The target was a bacteriocin-protection protein of the YdeI/OmpD-associated family from Actinomycetes, or possibly one domain of it.

Target sequence: MSSQRIPGGVVHKLPEDLRESLVGNATALAAWRDITPLARNEFICWVEDAKQESTRRRRIRRTQEELEEGKRRPCCWPGCKHRERTGR

Starting antibody Fv, numbered sequentially along each chain: VH: QVQLQQSGPRLVRPSQTLSLTCAISGDSISSGYQIWSWIRQSPSRGLEWLGRTLVIYSGGNKYAVSVESRITVNPDTSRNQFTLQLNSVTPEDTALYYCARLEVDNSGDIKFAYWGQGTLVTVSS VL: QSALTQPASVSGSPGQSITISCTGTSSDVVDFRGVHWYQQHPDKAPKVLLYETSKRPSGVSSRFSGSKSGNTASLTISGLQAEDQADYHCQSYDDDLIFVFGGGTKLTVL

Computed backbone of the complex, before any changes:
């Protein structure tokens, strides 16, 4: 029996609502498994950075759409909150 | 154009801490999502990945199980360098040490590494 | 956590094709992660030869090709040349970006 485990990011765990979106879209799920662990971490960070629930739902929808479009990293995402600033 | 220049001692006594520095030129250590690693090579063990830092993430340090109790990899963005500290060395830590960068491109592929010149470290009394 | 197994040595004559295997015990080698191949000449640092199993960096000859089947990756060198005599290392990574190298393969060109 193969595992149904869907990988998370390097420092972010995969939240359940994003997991459910990926499970519901076989093309996006296949892409999610194929991209790098760092790229998965960026998508998760982007989704979790949302302040409002409506923004979060839109980012979840956009994640699976961007994966279907062949994107391998979130488009135009400036960075994760865990990202340390340069020492400047 | 990117170059990794290593420095550090060539002889370390058993039980001491091995400290090596990798200075980067031609790019910033904090630009992009690069994977900065220490790797060592010996005739008996081949290439052995020791650890990496993902400079832009606070939880971005991971180490090989074989050394995780003794190793620290530290980025220093102000000096554009990163260091290896390996505590409590024994003669089994004698090796040629490399620093390296693995790139992650805009497509998310891990593409290739730049390697430092190597530093042969001997651990003996 | 996975180990990568390579043959210790292989040999071939100029013009032949040879294949170097890299076998993992980790399930992630087969499904999600590419295998990187490095060429290392004596007294030199390794160079990336192939990345993500089969992709060639700019400047790497098309004589080098890679594939993966099950949990074994393969580097194939066609049209073997004297300059191909070197050590060859495979490397893979897991979902946590923990890296592991194979033990290395010494290629001798006879």
């Amino acid at each position: 029996m193969s595992s149904q485990r869907i990988p998370g990011g390097v420092v972010h765990k995969l939240p359940e609502d994003l997991r459910e979106s990926l499970v519901g879209n076989a093309t996006a799920l296949a892409a999610w498994r194929d991209i790098t662990p760092l790229a998965r971490n960026e998508f998760i960070c982007w989704v979790e950075d949302a302040k409002q629930e409506s923004t979060r739902r839109r980012r979840i929808r956009r994640t699976q759409e961007e994966l279907e479009e062949g994107k391998r990293r979130p488009c135009c995402w400036p960075g994760c909150k865990h990202r340390e600033r340069t020492g400047r | 154009q990117v170059q990794l220049q290593q420095s550090g001692p060539r002889l370390v006594r058993p039980s001491q801490t091995l400290s090596l520095t990798c200075a980067i030129s031609g790019d910033s250590i904090s630009s992009g999502y690069q994977i900065w690693s220490w790797i060592r090579q010996s005739p008996s063990r081949g290439l052995e990945w020791l650890g990496r830092t993902l400079v832009i993430y606070s939880g971005g340090n991971k180490y090989a199980v074989s050394v995780e109790s003794r190793i620290t990899v530290n980025p220093d963005t102000s000096r554009n360098q990163f260091t290896l500290q390996l505590n409590s060395v024994t003669p089994e830590d004698t090796a040629l040490y490399y620093c390296a960068r693995l790139e992650v491109d805009n497509s998310g592929d891990i593409k290739f590494a730049y390697w430092g010149q190597g530093t042969l470290v001997t651990v003996s009394s | 956590q996975s180990a990568l197994t390579q043959p210790a040595s292989v040999s071939g004559s100029p013009g032949q094709s040879i294949t170097i295997s890299c076998t993992g015990t980790s399930s992630d080698v087969v499904d999600f992660r590419g295998v990187h191949w490095y060429q290392q000449h004596p007294d030199k640092a390794p160079k990336v030869l192939l990345y993500e199993t089969s992709k060639r960096p700019s400047g790497v000859s098309s004589r080098f090709s890679g594939s993966k089947s099950g949990n074994t990756a393969s580097l194939t060198i066609s049209g073997l040349q004297a300059e191909d005599q070197a050590d060859y290392h495979c490397q893979s990574y897991d979902d946590d970006l923990i890296f592991v190298f194979g033990g290395g393969t010494k290629l001798t060109v006879l």

All structures and effects were computed rather than measured, with each outcome drawn from a comparison of predicted interfaces.

## Candidate 1

Heavy-chain Y33K and S58N were combined with light-chain Y93F. Heavy-chain Tyr33 had rested against target Leu38, Glu42 and Arg73, while Ser58 shared a backbone hydrogen bond with target His82 and contacted Glu84. Light-chain Tyr93 had lain against target Pro37. Predicted binding was greatly reduced relative to the starting design. The complex could not be modelled reliably, so no single swap could be blamed.

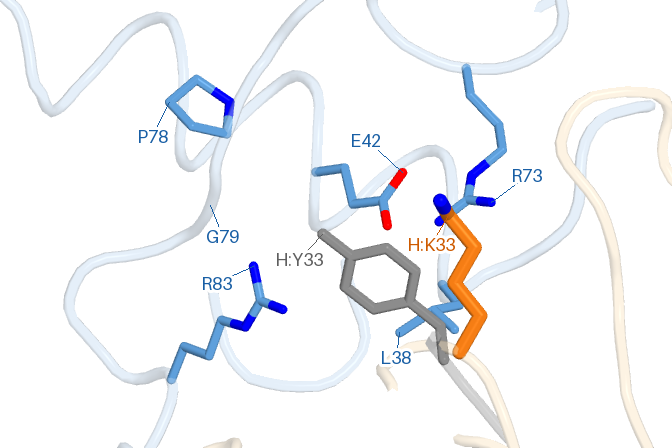
Heavy-chain Y33K overlaid on the earlier pose near target Leu38, Glu42 and Arg73, with the old side chain gray, the new one orange and target residues blue. Only one of the repeated predictions is pictured each time, with dashes for its possible hydrogen bonds; the description keeps to bonds found in a majority of the models.

## Candidate 2

Heavy-chain Y33F removed the hydroxyl from the ring beside target Glu42 and Arg73, and heavy-chain S107Y enlarged a residue that had grazed target Arg72. The pair was computed to be unfavorable, and its placement on the target was uncertain. Position 33 may need a hydrogen-bonding group, although added bulk at 107 was also a possible cause.

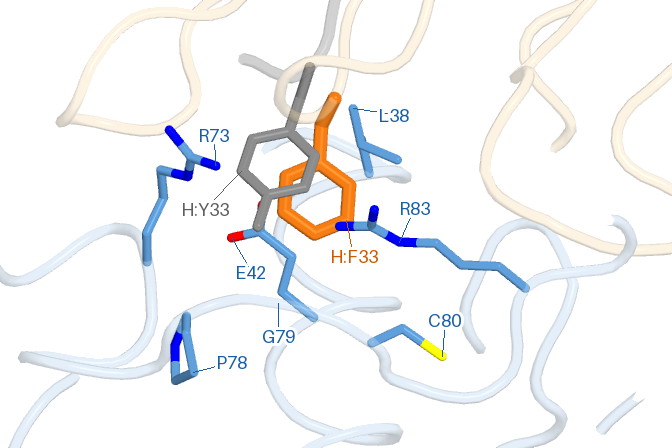
Heavy-chain Y33F with target Leu38, Glu42, Arg73 and Arg83.

## Candidate 3

Two swaps fell in heavy-chain CDR-H3, V104L and G108N. Val104 had contacted target Leu38, and the Gly108 backbone had hydrogen-bonded to target Thr36. Together they were predicted to be severely damaging. No dependable structure emerged to distinguish crowding by the longer leucine from a poor fit of the polar asparagine.

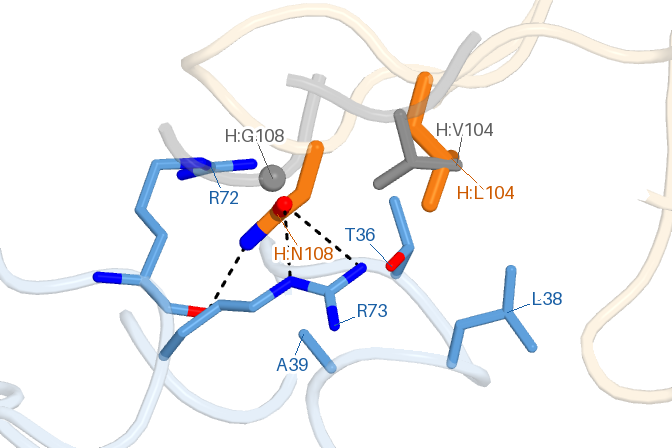
Heavy-chain G108N and V104L near target Thr36, Leu38 and Ala39.

## Candidate 4

Heavy-chain G59F added a ring where glycine had only brushed target Val11. Light-chain F32D placed a charge at a position with no consistent target contact. Predicted binding was reduced, and the binding geometry was left unresolved. The sparse original contacts did not explain the loss.

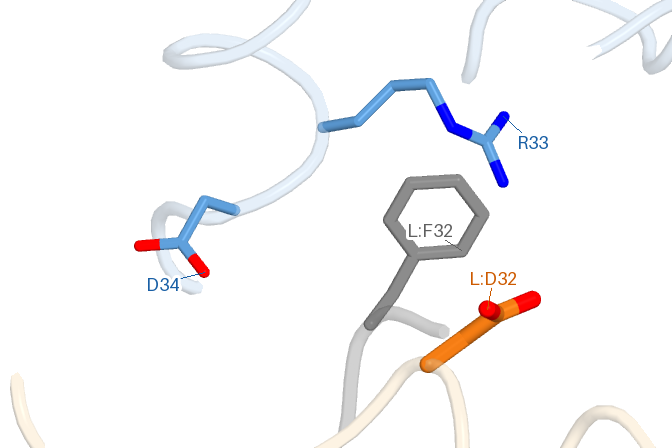
Light-chain F32D with target Arg33 and Asp34.

## Candidate 5

This candidate carried heavy-chain Y57D and D105E. Tyr57, in CDR-H2, had nestled among target Val11, Leu38, Cys80 and His82, whereas Asp105 had only just reached target Arg73. The result was computed to be highly unfavorable. New contacts could not be assigned, but a short, charged side chain was plausibly a poor substitute for a ring on this partly nonpolar surface.

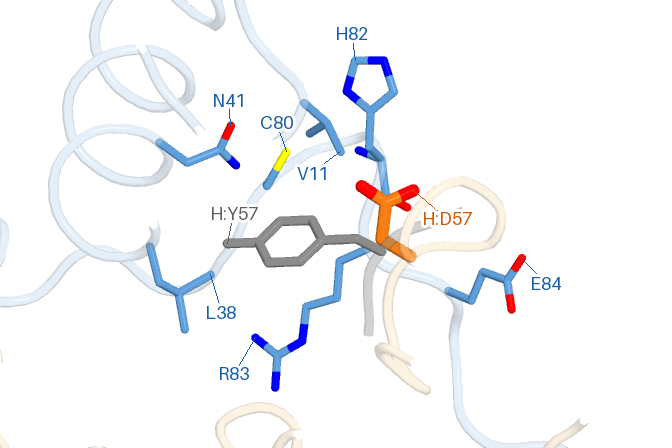
Heavy-chain Y57D overlaid on the earlier pose among target Val11, Leu38, Cys80 and His82.

## Candidate 6

Heavy-chain R52M and L54M altered two residues facing target Val10, which Arg52 had touched lightly and Leu54 more fully. Predicted binding was essentially unchanged, and the starting design remained the current lead. Met54 still lay against target Val10, Met52 made no lasting contact, and heavy-chain Tyr33 lost its contact with target Leu38. One nonpolar side chain could apparently stand in for another at 54.

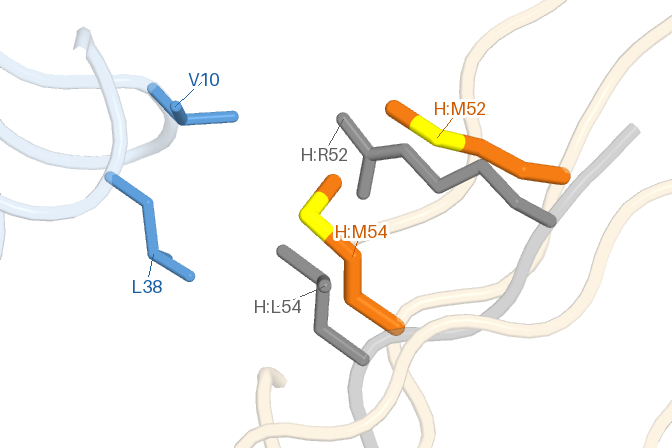
Heavy-chain L54M and R52M with target Val10 and Leu38.

## Candidate 7

Heavy-chain Y57V and D105G shortened both the residue contacting target Val11, Leu38, Cys80 and His82 and the one at the edge of target Arg73. Predicted binding was sharply reduced, with no reliable model of the complex. Valine is nonpolar, but it is short and branches next to the backbone, so it may have failed to reach the surface that tyrosine covered. Glycine could also have loosened CDR-H3.

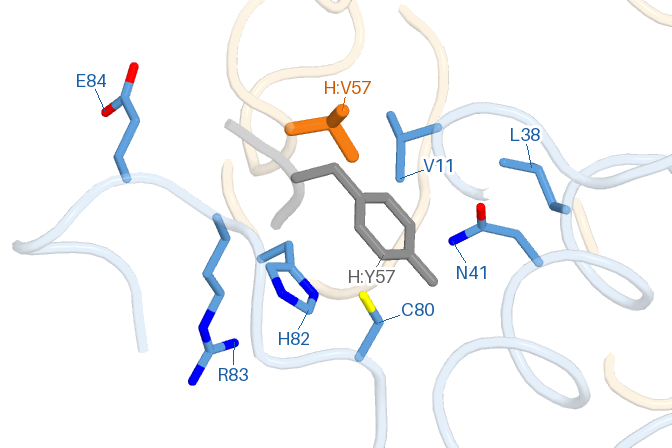
Heavy-chain Y57V near target Val11, Leu38, Cys80 and His82.

## Candidate 8

Heavy-chain Y57L replaced the same broadly contacting tyrosine, and heavy-chain D109N neutralized an aspartate that had formed a salt bridge with target Arg72. The swaps were predicted to be tolerated, with no real gain, and were not kept. Leu57 retained the contact with target Val11, Asn109 only skimmed target Arg72, and heavy-chain Leu54 no longer rested on target Val10. Leucine may offer nonpolar reach that valine and aspartate lacked, though it was unclear why the lost contacts cost so little.

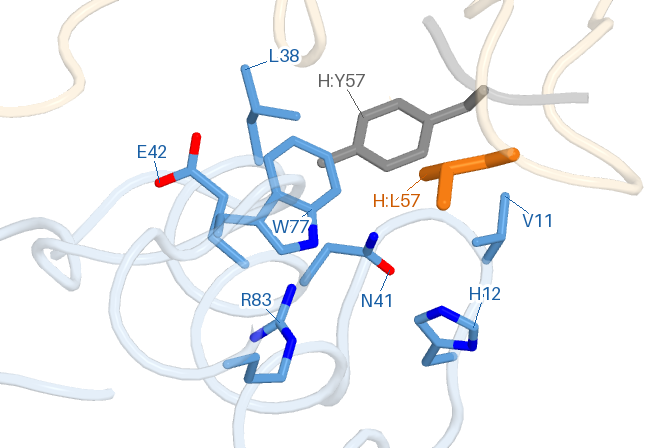
Heavy-chain Y57L with target Val11, Leu38, Asn41 and Glu42.

## Candidate 9

In the heavy chain, Y33N replaced the ring lying against target Leu38, Glu42 and Arg73, and I56M changed a residue marginally in contact with target His82 and Arg83. Predicted binding was about the same, so the current lead stood. Asn33 hydrogen-bonded to target Glu42, and Met56 grazed target Arg83. Set beside the lysine and phenylalanine candidates, this suggested that a neutral hydrogen-bonding group might matter more than a ring at heavy-chain position 33.

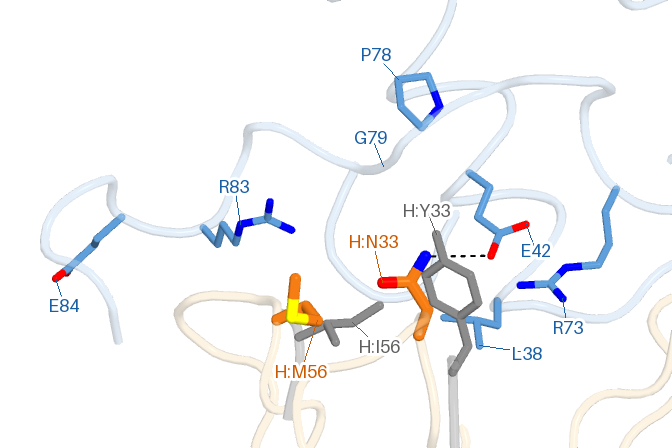
Heavy-chain Y33N and I56M near target Glu42, Arg73 and Arg83.

## Candidate 10

Heavy-chain S58T, G59W and G108L were made together. Ser58 had bonded to the backbone of target His82 and contacted Glu84, Gly59 had brushed target Val11, and Gly108 had bonded through its backbone to target Thr36. The combination was predicted to be strongly advantageous and became the current lead, carrying all three swaps forward.

Leu108 preserved the backbone bond and added side-chain contacts with target Leu38, Ala39, Glu42 and Arg73. Thr58 kept the bond to target His82, while Trp59 touched target Val11 and His82 only lightly. Elsewhere in the heavy chain, Tyr33 gained a hydrogen bond to target Glu42 but left Leu38, Leu54 reached target Leu38, and Tyr57 reached target Val10. A likely contributor was Leu108 covering the target's nonpolar helix residues and the carbon stems of nearby charged side chains, but no candidate isolated that swap.

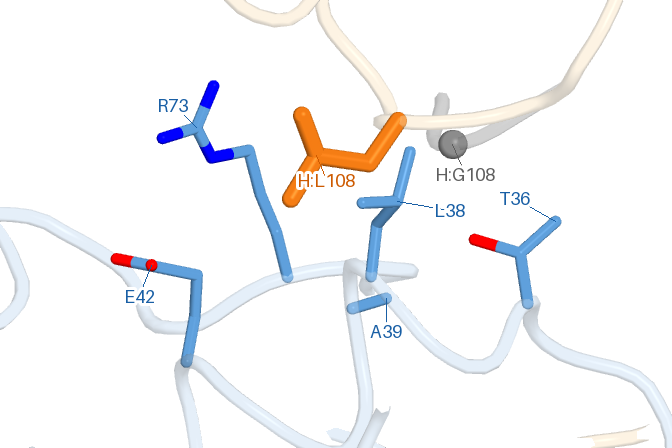
Heavy-chain G108L with target Thr36, Leu38, Ala39, Glu42 and Arg73.

## Candidate 11

The new lead received heavy-chain T58H and I110N. Thr58 had shared a backbone hydrogen bond with target His82, and Ile110 had leaned on target Thr36. This pairing was computed to be very unfavorable and gave no trustworthy complex. A larger residue at 58 may have disturbed the backbone pairing, as asparagine might have in candidate 1, while Asn110 gave up a nonpolar surface.

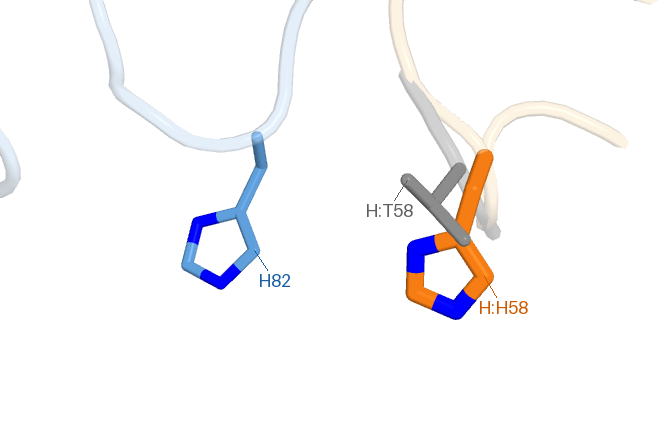
Heavy-chain T58H overlaid on the earlier pose beside target His82.

## Candidate 12

Heavy-chain L108V and D109K were joined by light-chain D96N. Leu108 had covered target Leu38, Ala39, Glu42 and Arg73, Asp109 had paired with target Arg72, and Asp96 had just reached target Val10. Predicted binding fell far below that of the current lead. Although the new geometry was uncertain, lysine would be expected to repel target Arg72, and valine may have been too short to span the patch under leucine.

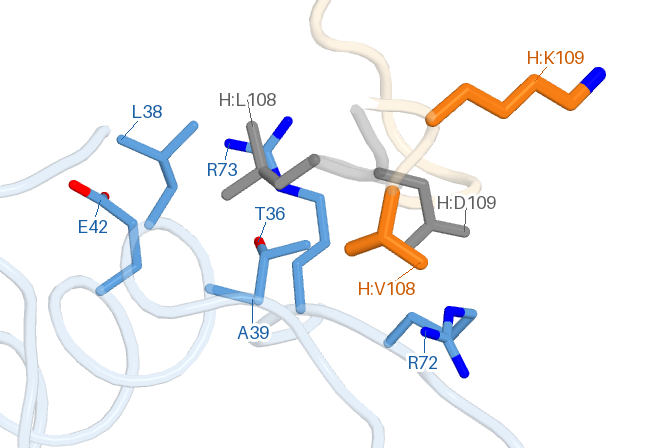
Heavy-chain L108V and D109K overlaid on the earlier pose near target Leu38, Ala39, Arg72 and Arg73.

## Candidate 13

The swaps were heavy-chain Y57D and T58S and light-chain R33K. In the current lead, Tyr57 contacted target Val10, Cys80, His82 and Arg83 and hydrogen-bonded to Asn41 and Glu42, while Thr58 bonded to the target His82 backbone. Light-chain Arg33 bonded to the backbone of target Asp34 and Ile35 and touched Thr36, despite the nearby positive charge of target Arg40.

The set was predicted to be highly damaging, and no firm placement was obtained. Aspartate at 57 would bring a negative charge near target Glu42, and lysine might not reproduce arginine's spread of hydrogen bonds, but these possibilities could not be separated.

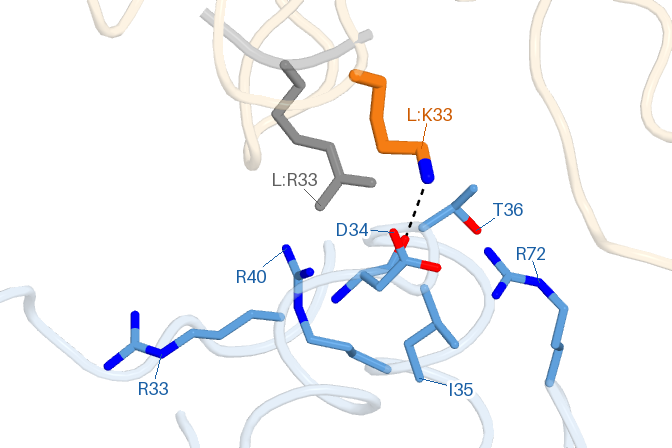
Light-chain R33K with target Asp34, Ile35, Thr36 and Arg40.

## Candidate 14

Heavy-chain I56F and S107N accompanied light-chain D94I. Ile56 had made a backbone-to-backbone hydrogen bond with target Glu84, Ser107 had rested against target Arg72, and Asp94 had skimmed target Pro37. A large reduction in predicted binding followed. The complex was too uncertain to interpret, although larger side chains at 56 or 107 could have crowded the interface.

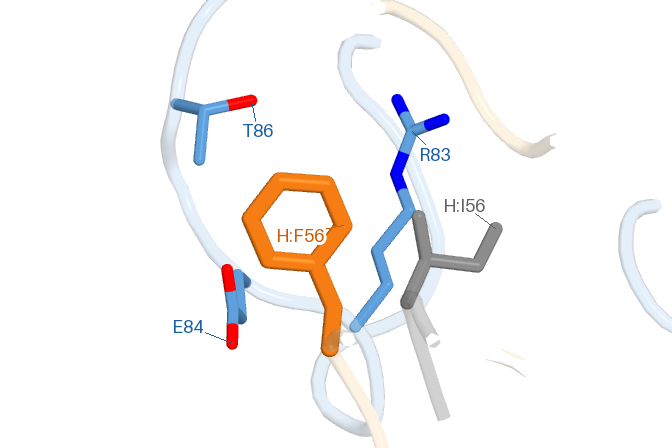
Heavy-chain I56F overlaid on the earlier pose near target Arg83, Glu84 and Thr86.

## Candidate 15

This candidate combined heavy-chain I35L, I56L and D109N. Ile35 had lightly touched target Leu38, Ile56 had bonded to the target Glu84 backbone, and Asp109 had formed the salt bridge with target Arg72. It was computed to be unfavorable.

Neither new leucine held a consistent contact, and Asn109 made a hydrogen bond in place of the salt bridge. Heavy-chain Tyr33 regained target Leu38, while heavy-chain Tyr57 lost target Val10. The missing charge may have contributed, but D109N had been tolerated in candidate 8, so any cost seemed to depend on context.

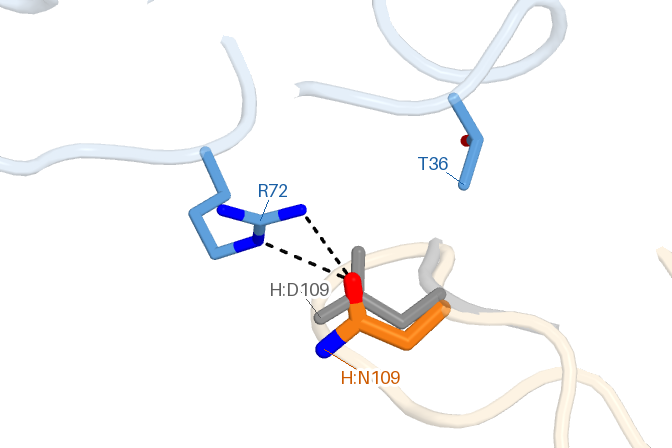
Heavy-chain D109N with target Thr36 and Arg72.

## Candidate 16

Heavy-chain I56L was paired with light-chain V30E. Ile56 had bonded to the backbone of target Glu84, whereas Val30 had no regular partner on the target. Predicted binding was improved, and both swaps entered the current lead.

Leu56 kept the backbone bond, and Glu30 just reached target Gln4. In the heavy chain, Thr58 settled against target His82 and Trp59 against target Val10 and Val11, while Tyr33 lost its contacts with target Glu42 and Leu54 left target Val10. The gain may have reflected a reseating of CDR-H2 or added negative charge near target Arg5. Because I56L had also appeared in the unfavorable candidate 15, it could not be called beneficial in itself.

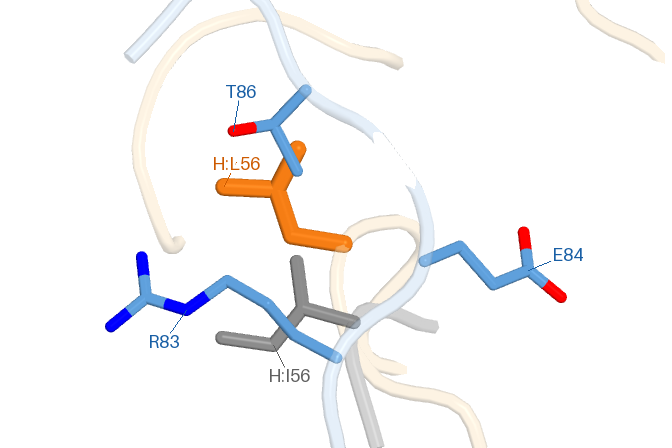
Heavy-chain I56L with target Arg83, Glu84 and Thr86.

## Candidate 17

Heavy-chain V104A trimmed a residue lying against target Leu38. In the light chain, R33Y replaced the arginine bonded to the backbone of target Asp34 and Ile35, and D95W replaced an aspartate salt-bridged to target Arg5 and Arg40. These swaps were predicted to be severely damaging. No credible arrangement of the complex was found, but exchanging charged, hydrogen-bonding groups for bulky rings probably disrupted the light chain's polar contacts.

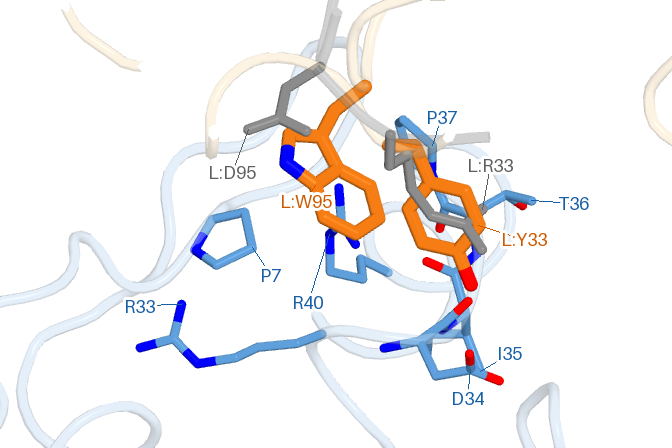
Light-chain D95W and R33Y overlaid on the earlier pose near target Asp34, Ile35, Pro37 and Arg40.

## Candidate 18

Heavy-chain Y33F, L108V and D109S were introduced together. Tyr33 had hydrogen-bonded to target Arg73 and Arg83, Leu108 had covered the patch around target Leu38 and Ala39, and Asp109 had paired with target Arg72. The outcome was computed to be strongly unfavorable, and the new contacts could not be established. The lost hydroxyl, shorter reach and lost charge were each plausible causes.

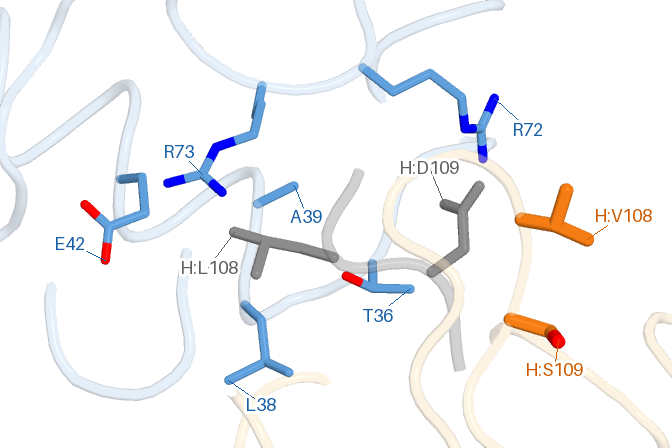
Heavy-chain L108V and D109S overlaid on the earlier pose near target Leu38, Ala39, Arg72 and Arg73.

## Final design and target preferences

Candidate 16 was the best design overall, with predicted binding greatly improved over the start and a confidently modelled interface. It carried heavy-chain I56L, S58T, G59W and G108L and light-chain V30E.

Final sequence: VH: QVQLQQSGPRLVRPSQTLSLTCAISGDSISSGYQIWSWIRQSPSRGLEWLGRTLVLYTWGNKYAVSVESRITVNPDTSRNQFTLQLNSVTPEDTALYYCARLEVDNSLDIKFAYWGQGTLVTVSS VL: QSALTQPASVSGSPGQSITISCTGTSSDVEDFRGVHWYQQHPDKAPKVLLYETSKRPSGVSSRFSGSKSGNTASLTISGLQAEDQADYHCQSYDDDLIFVFGGGTKLTVL

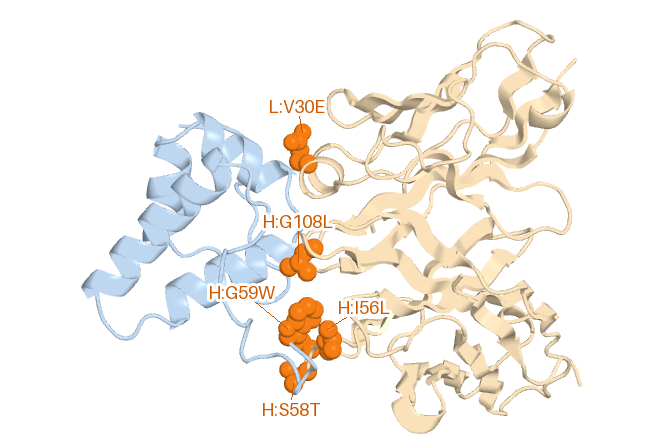
The final complex, with the target pale blue, the binder pale orange and the side chains that differ from the start shown as orange spheres.

Since every candidate combined swaps, preferences at single positions remained inferences. In heavy-chain CDR-H3, the predictions favored nonpolar coverage of target Thr36, Leu38 and Ala39, supplied by Leu108 together with Val104 and Ile110, and an acidic residue at 109 facing target Arg72. In CDR-H2, they favored backbone pairing of Leu56 and Thr58 with target Glu84 and His82, tyrosine at 57 (with leucine tolerated in the starting design), and Trp59 over target Val10 and Val11. Heavy-chain position 33 appeared to suit a neutral hydrogen-bonding side chain.

In the light chain, the favored design set Asp31 and Asp95 against target Arg5, with Asp95 also reaching target Arg40. Light-chain Arg33 bonded to the target backbone, and Tyr93 and Leu97 lay against target Pro37.

The predictions disfavored combinations that put aspartate or valine at heavy-chain 57, valine or asparagine at 108, lysine or serine at 109, lysine or phenylalanine at 33, or larger residues at 58 or 107, as well as those that replaced light-chain Arg33 or Asp95.